Engineer: The target is methionine synthase, possibly just one domain of it: MPAEIINEISEFLQKGRAKNVKKLVEEALEQGLDPKEILNDGLLAGMMIVGGKFKRNEVFVPEVLVAARAMSAGISILEPKLVEVGNEPIGKAVVGTVKGDLHDIGKNLVVMMLKGAGFEIYDLGTDVDADTFIAKAEEVGADVIGMSALLTTTMPNMKDVIDELNEKGLREKYIVMVGGAPVNDTFAQQIGADYYTADAPSAAEVAKEAVLKRKSA

The starting design is this minibinder: DEEEFSPEEEKFIDILLDEFLKPIKKKGGKMTKKELREEFYEILSPIKNPSLKAIIVFLILMIIFLR

A model of the two together, with the target as the first chain:
Amino acid sequence: MPAEIINEISEFLQKGRAKNVKKLVEEALEQGLDPKEILNDGLLAGMMIVGGKFKRNEVFVPEVLVAARAMSAGISILEPKLVEVGNEPIGKAVVGTVKGDLHDIGKNLVVMMLKGAGFEIYDLGTDVDADTFIAKAEEVGADVIGMSALLTTTMPNMKDVIDELNEKGLREKYIVMVGGAPVNDTFAQQIGADYYTADAPSAAEVAKEAVLKRKSA
Amino acid sequence: DEEEFSPEEEKFIDILLDEFLKPIKKKGGKMTKKELREEFYEILSPIKNPSLKAIIVFLILMIIFLR
């Protein structure tokens, strides 16, 4: 069970009480609580409760923003403790939105989350063809190729990248991940991708686990 | 006067503004685009680590999009 102060952090975060959240996070650190526990079980847990209320129309955008501000205030106190772990990247990833697709909101989120997970990121932007994905991946020695699509008409261009990797004998060299609103697990399997993820945190978590598993094998 | 955000981060903020305004207007909300921009700058400005900024941005977008 989480410590009572962790529950208080969550409760004050849900009320948007940024100053109280900062004080409680400082007190929790002084008590010797694990910074990751404070983050996950206090701050992020509280934000997810606000998210559930928003989904149920119990709170609205202003309440979400005030809670997010309180969360950010708490995270700023934890930040030195959270980032003191190693500086070596866990892997390299090339990320882009496939040819014919100009949407970059999901790609930019994935880029930020992968950087947070410890990846060195090579962001190719939007409208990226297969040759460009592969050339950059080979140039930098990438571990992961991440592709995004937001249009059903551009989704087949993800297959073009995988087909070219296979044609060149490079497929086994890379972890291939696909995402985007129209993409699903069935499509990912059909084109031969390694992983489908519905969102950026899942993408970062899956990519990290996959890279670490390959290096430890 | 703070230039803490990269051009890429400013682009994210612009996207968030557009997506957040939709539910505000649908619910009859009173927040202007300028006020919303200030809120995102306030939310992200205390964080120096890009990875933690990304987590915050992601959670906000997940809440909006999973609605």

All structures and binding outcomes here are computed predictions, not measurements.

The first step is p.Ile60Val, where the binder's Ile60 only grazes target Ala68. Does the variant lose or gain affinity relative to the starting design?

Analyst: It is predicted to lose affinity, so the starting design remains the running best. The variant has no reliable placement on the target. Valine is shorter and less suited to a helix, which may matter, but so light a contact hardly explains the loss.

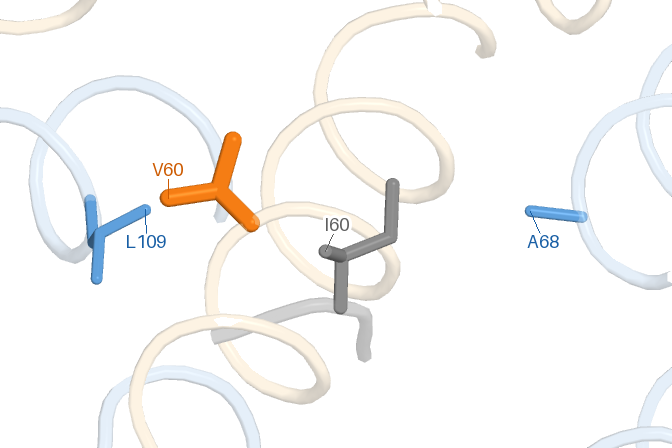
The p.Ile60Val variant is laid onto the earlier pose near target Ala68 and Leu109, with the old side chain gray, the new one orange and target residues blue. The close-ups each come from a single predicted structure, whose polar contacts are dashed; a bond that most other predictions lack is treated as absent in the text.

Engineer: Leu61, in the binder's third helix, rests against target Leu109. For p.Leu61Met, keep or toss?

Analyst: Keep; predicted binding improves, making this the running best. Met61 has no consistent target contact, but binder Ile64 now meets target Phe54. The benefit may be indirect, with flexible methionine letting the helix settle differently.

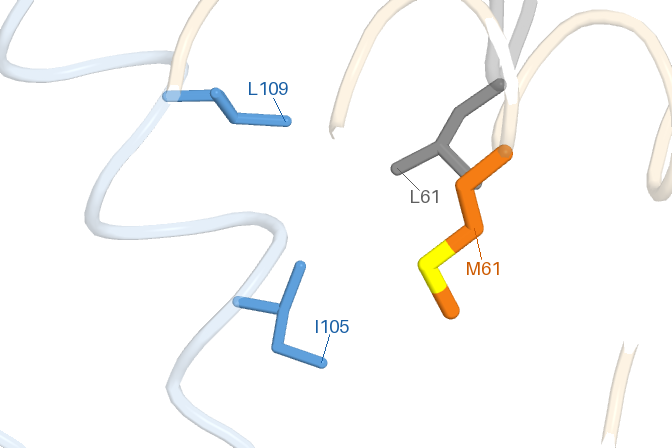
The p.Leu61Met edit is shown with target Ile105 and Leu109.

Engineer: Binder Ile43 lies against target Ala68 and Arg69, with a backbone hydrogen bond to Ser72. Binder Ala54 has no stable contact, and Arg67 leans on target Phe54. Does p.Ile43Val/p.Ala54Ser/p.Arg67Tyr leave affinity intact?

Analyst: No, predicted affinity drops sharply, and the set is discarded. No trustworthy pose emerges. Shortening Ile43 might loosen the second helix's fit, but the three edits cannot be judged separately.

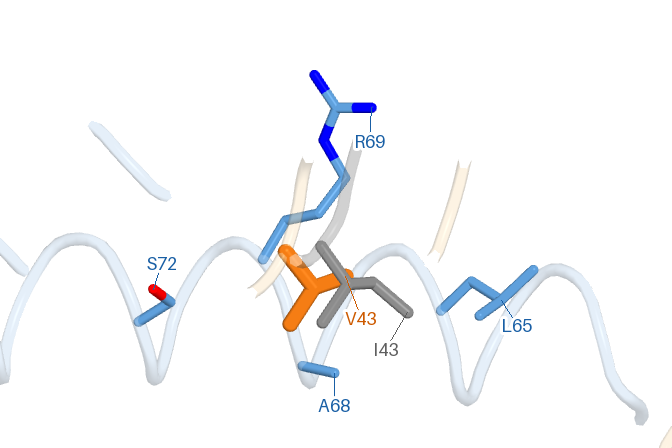
The p.Ile43Val edit is shown with target Leu65, Ala68, Arg69 and Ser72.

Engineer: Is p.Ala54Arg, at that noncontacting position in the third helix, likely to hurt the interaction?

Analyst: Yes, it is predicted to hurt, so alanine stays. Arg54 finds no lasting partner, and the pose shifts. The binder gains contacts with target Leu109, Val61 and Phe60, but its Lys27 loses a hydrogen bond to target Asn57 and its Met31 leaves target Leu65. That trade may account for the decline.

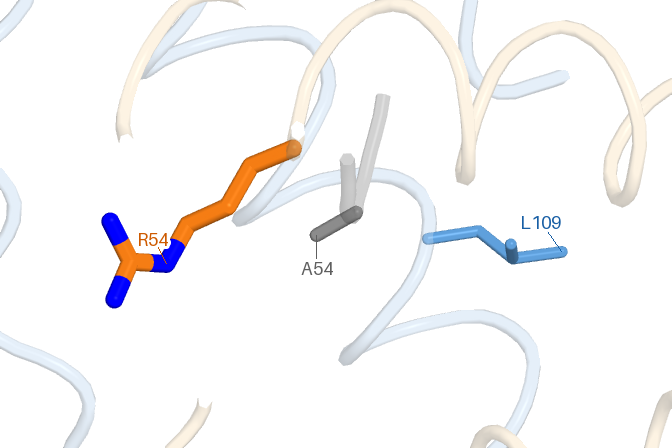
The p.Ala54Arg edit is shown with target Leu109.

Engineer: Binder Ile24 touches target Val61, Ala54 is unengaged, and Ile56 nestles against target Met71, Ser72 and Ile75. Might p.Ile24Met/p.Ala54Glu/p.Ile56Val bind more poorly?

Analyst: Yes, poorer binding is expected, and the running best stands. Met24 retains the Val61 contact and Glu54 forms a salt bridge with target Lys115, but Val56 only brushes target Met71 and Ile75. Thinner hydrophobic packing may outweigh the new charge pair, though neither is tested alone.

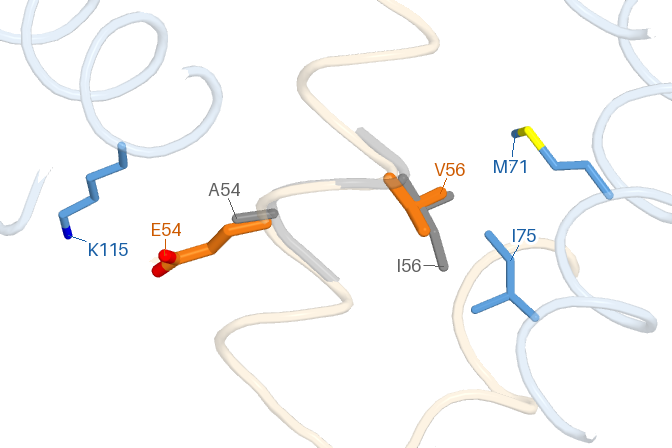
The p.Ile56Val and p.Ala54Glu edits appear with target Met71, Ile75 and Lys115, the old binder laid onto the new pose.

Engineer: Leu52, early in the binder's third helix, sits against target Ile75, Glu79 and Leu82. Does p.Leu52Glu improve recognition?

Analyst: No, predicted recognition worsens greatly, so leucine stays. The variant lacks a dependable pose. Glutamate would put a negative charge against two greasy side chains and beside the target's own Glu79, probably combining costly loss of water with repulsion.

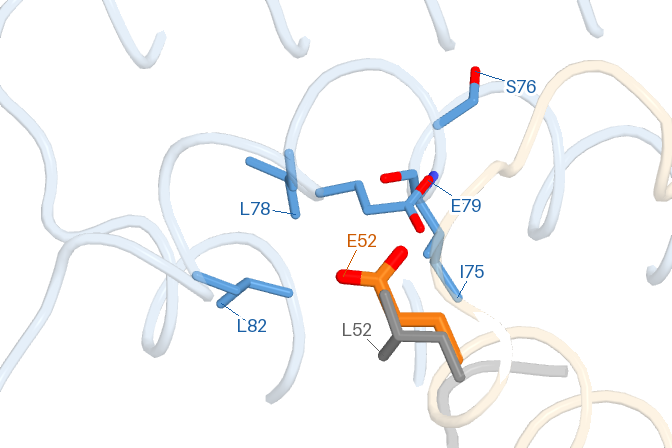
The p.Leu52Glu variant is laid onto the earlier pose beside target Ile75, Glu79 and Leu82.

Engineer: Binder Ile15 contacts target Ile105, while Glu42 skims target Arg69 and Pro46 skims target Ser72, Ser76 and Glu79. Does p.Ile15Lys/p.Glu42Arg/p.Pro46Val lose or gain affinity?

Analyst: It loses a great deal in the prediction and is dropped. Its position on the target is unresolved. Any of the edits could contribute: lysine brings charge to a hydrophobic contact, arginine would face another arginine, and removing proline frees the loop's backbone.

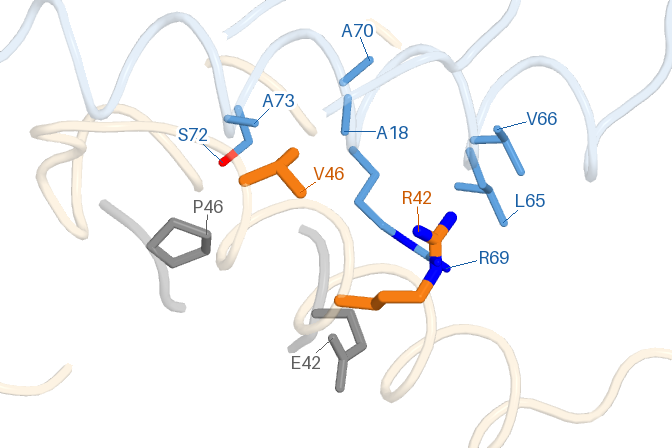
The p.Pro46Val and p.Glu42Arg edits are laid onto the earlier pose near target Leu65, Arg69 and Ser72.

Engineer: Binder Glu39 touches target Leu65 and forms a salt bridge with Arg69. Binder Ser51 has no regular partner, while Ile63 fits among target Met47, Gly51, Phe54 and Val64. Keep or toss p.Glu39Gln/p.Ser51Val/p.Ile63His?

Analyst: Toss; modelled binding is much worse, with no convincing pose. I suspect polar histidine suits Ile63's hydrophobic pocket poorly, but the other two edits could share the blame.

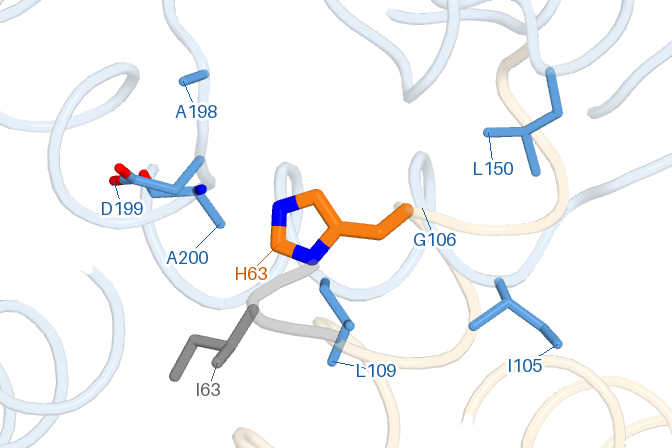
The p.Ile63His edit is shown in the variant laid onto the earlier pose, with target Ile105, Gly106, Leu109 and Asp199.

Engineer: In the running best, binder Phe58 makes no persistent target contact. Does p.Phe58Met leave affinity intact?

Analyst: No, computed affinity drops, so phenylalanine stays. Yet Met58 reaches target Leu109 and Met112, binder Ala54 also meets Met112, and binder Glu42 gains a salt bridge to target Arg69. These added contacts do not explain the loss.

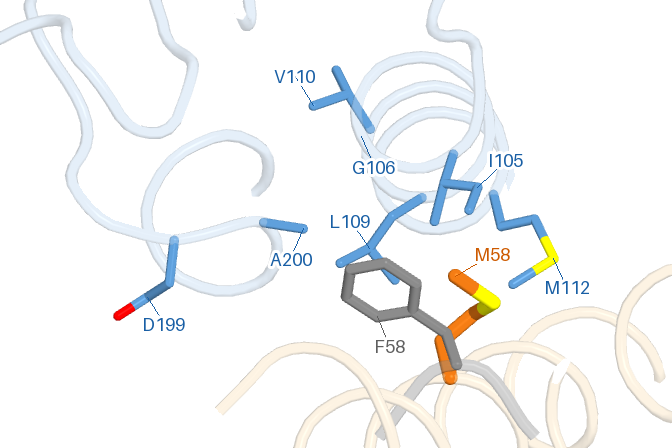
The p.Phe58Met edit is shown with target residues including Leu109 and Met112.

Engineer: Binder Ile64, late in the third helix, lies against target Phe54 and Val64. Is p.Ile64Trp likely to hurt the interaction?

Analyst: Yes, the prediction is for weaker binding, and the edit is set aside. Trp64 touches target Phe54 but not Val64, and binder Ile60 comes away from target Ala68. The bulky ring may keep the helix from seating closely.

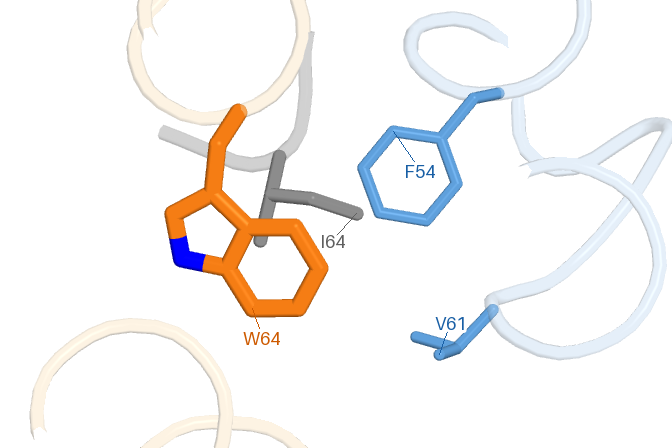
The p.Ile64Trp edit appears with target Phe54 and Val61, the old binder laid onto the new pose.

Engineer: Glu42, in the binder's second helix, makes only glancing contact with target Arg69. Might p.Glu42Gln bind more poorly?

Analyst: No; predicted binding is similar, and the running best is unchanged. Gln42 settles against target Arg69, while binder Leu59 loses touch with target Leu44. The negative charge seems dispensable here when a neutral side chain of similar shape replaces it.

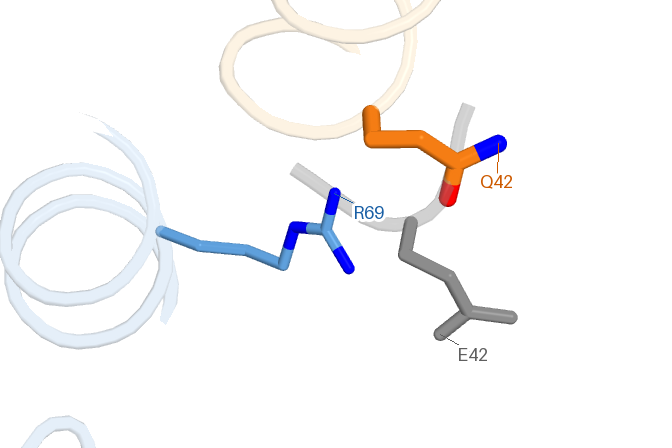
The p.Glu42Gln edit is shown with target Arg69.

Engineer: Binder Leu59 contacts target Leu44 and Met71, while binder Ala54 and Leu66 have no fixed partners. Does p.Ala54Arg/p.Leu59Gln/p.Leu66Ala improve recognition?

Analyst: No; predicted recognition is about the same, and the set is not adopted. Gln59 keeps both contacts, Ala66 grazes target Lys55, and Arg54 lies against target Lys115 despite their like charges. Elsewhere, contacts are both gained and lost. Since p.Ala54Arg alone scores worse, its companions may compensate.

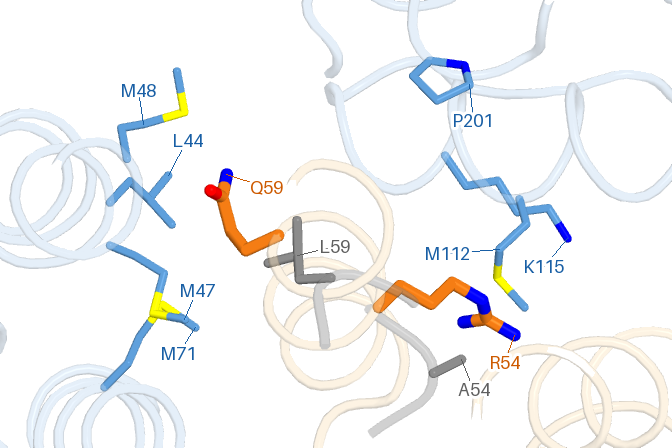
The p.Leu59Gln and p.Ala54Arg edits are shown with target residues including Leu44, Met71 and Lys115.

Engineer: Back to binder Leu52, against target Ile75, Glu79 and Leu82. Does p.Leu52Phe lose or gain affinity?

Analyst: Neither, according to the prediction, so leucine remains. Phe52 touches the same three residues. Taken with the glutamate result, this suggests the site wants a hydrophobic side chain but is flexible about its shape.

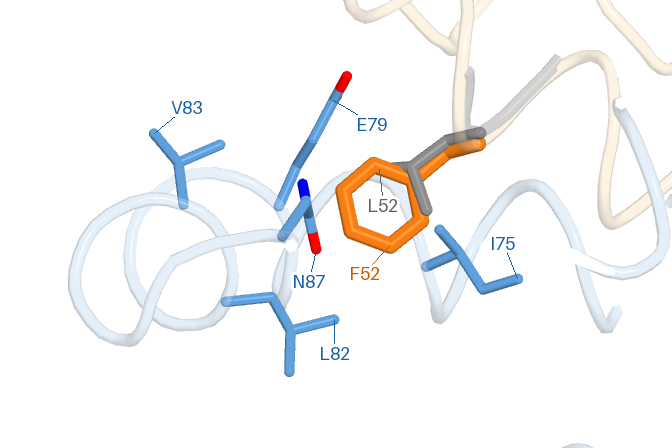
The p.Leu52Phe edit appears with target Ile75, Glu79 and Leu82, the old binder laid onto the new pose.

Engineer: Now p.Leu59Tyr, where the binder's leucine touches target Leu44 and Met71. Keep or toss?

Analyst: Keep; computed binding improves, giving a new running best. Tyr59 holds on to target Leu44 and exchanges Met71 for Met48, while binder Ile55 also meets Leu44. The ring plausibly covers this hydrophobic patch better. Glutamine's tolerance in the earlier combination suggests there is also room for a polar group such as tyrosine's hydroxyl.

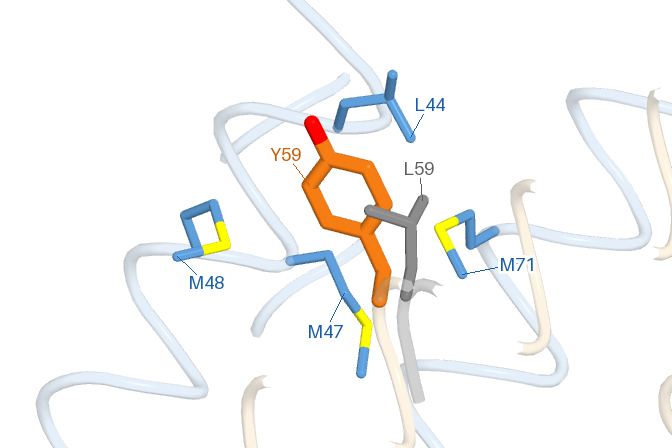
The p.Leu59Tyr edit appears with target Leu44, Met47, Met48 and Met71, the old binder laid onto the new pose.

Engineer: Binder Ile55 now rests on target Leu44 and Gly116. Does p.Ile55Arg leave affinity intact?

Analyst: No, predicted affinity falls, so isoleucine stays. Arg55 retains target Gly116 but gives up Leu44, and binder Ile64 parts from target Phe54. A long, charged side chain is probably a poor substitute for compact hydrophobic packing here.

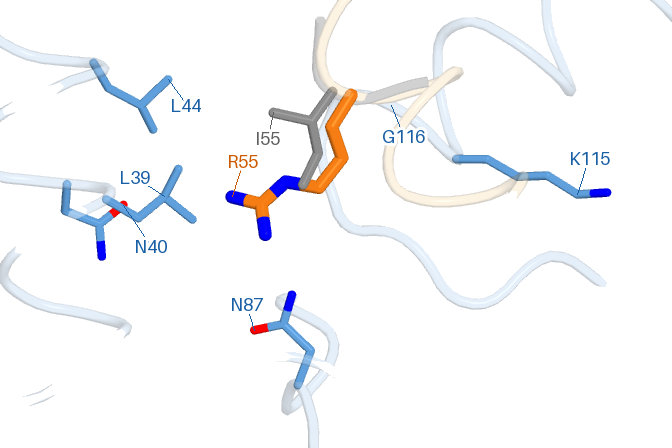
The p.Ile55Arg edit is shown with target residues including Leu44, Lys115 and Gly116.

Engineer: Lys48, in the loop before the binder's third helix, makes a backbone hydrogen bond with target Glu79. Is p.Lys48Ile likely to hurt?

Analyst: Yes, it is predicted to hurt badly and is rejected. No credible pose remains. A backbone bond does not directly need lysine, so the cause is uncertain. Branched isoleucine may distort the loop, or the positive charge may help near acidic Glu79.

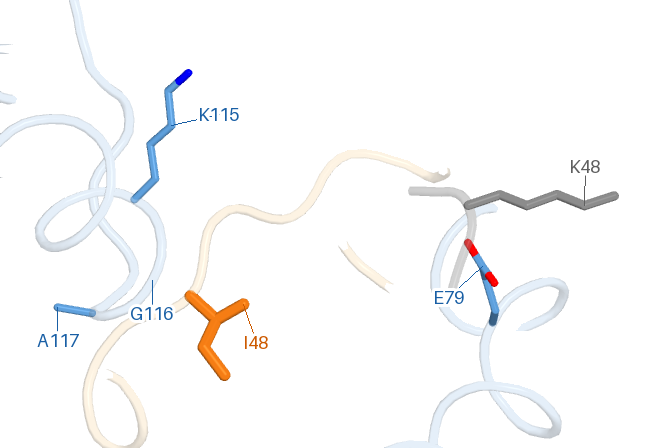
The p.Lys48Ile variant is laid onto the earlier pose, with target Glu79, Lys115, Gly116 and Ala117.

Engineer: Binder Phe12 touches target Met112, Glu39 has its contact with target Leu65 and salt bridge to Arg69, and Met62 meets target Glu205. Might p.Phe12Tyr/p.Glu39Ile/p.Met62Gln bind more poorly?

Analyst: No; it is expected to bind far better and becomes the running best. Tyr12 spans target Asn108 and Met112, Ile39 keeps target Leu65 without the salt bridge, and Gln62 lies against target Met113 and Pro201. Binder Lys11 gains a backbone hydrogen bond to target Asn108 and Leu16 reaches target Leu109, though Ile43 leaves target Ala68. A better seated first helix and a hydrophobic partner for Leu65 may both help, but no single edit can take the credit.

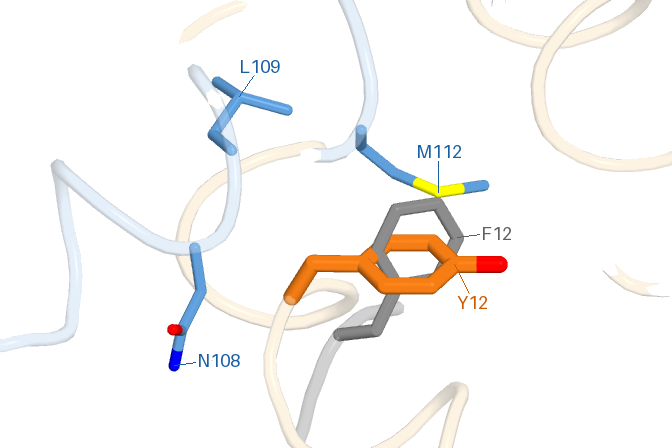
The p.Phe12Tyr edit is shown with target Asn108, Leu109 and Met112.

Engineer: Binder Ile47 contacts target Ile75 and Ser76. Ala54 now touches target Met112 and Lys115, and Phe58 lies across target Met113, Gly116, Ala117 and Ala204. Does p.Ile47Val/p.Ala54Tyr/p.Phe58Gly improve recognition?

Analyst: No, modelled recognition is much worse, and the running best holds. Val47 and Tyr54 keep their predecessors' partners, but Gly58 scarcely reaches target Leu109 and Met113. Despite some gains elsewhere, binder Lys11, Ile15 and Met31 lose contacts. Replacing the ring with glycine could leave a cavity and weaken the helix, though that edit is not isolated.

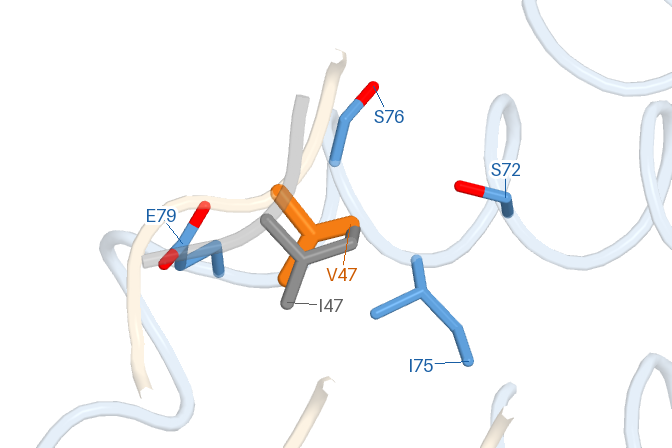
The p.Ile47Val edit appears with target Ser72, Ile75, Ser76 and Glu79, the old binder laid onto the new pose.

Engineer: Which design is best overall, and what does this target want?

Analyst: The best carries p.Phe12Tyr/p.Glu39Ile/p.Leu59Tyr/p.Leu61Met/p.Met62Gln and is predicted to bind far better than the start, with a confidently modelled interface.

Its sequence is: DEEEFSPEEEKYIDILLDEFLKPIKKKGGKMTKKELREIFYEILSPIKNPSLKAIIVFYIMQIIFLR

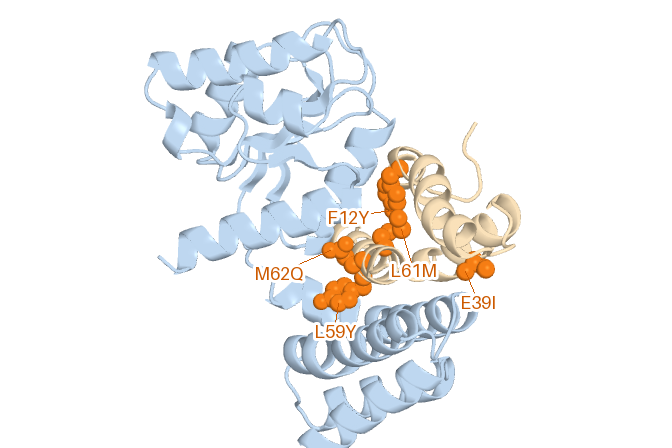
The whole final complex is shown with the target pale blue, the binder pale orange and side chains that differ from the start as orange spheres.

The predictions favor broad hydrophobic coverage of the target's helices, largely by the binder's third helix. That means leucine or phenylalanine at 52 against target Ile75 and Leu82, isoleucine at 55 and tyrosine at 59 by target Leu44, phenylalanine at 58 by target Met113, and methionine at 61. Isoleucine is favored at 60 and 64, and less certainly at 56 and 63, along the surface running from target Phe54 to Ile75.

Around that core, they favor keeping Lys48 in the loop that hydrogen bonds to target Glu79. They also favor, as a set, binder Tyr12 by target Asn108 and Met112, Ile39 on target Leu65, and Gln62 by target Pro201. Charge pairing with target Arg69 appears optional. The changes to avoid are charge at binder positions 52 and 55, tryptophan's bulk at 64, and trimming side chains that fill the hydrophobic interface.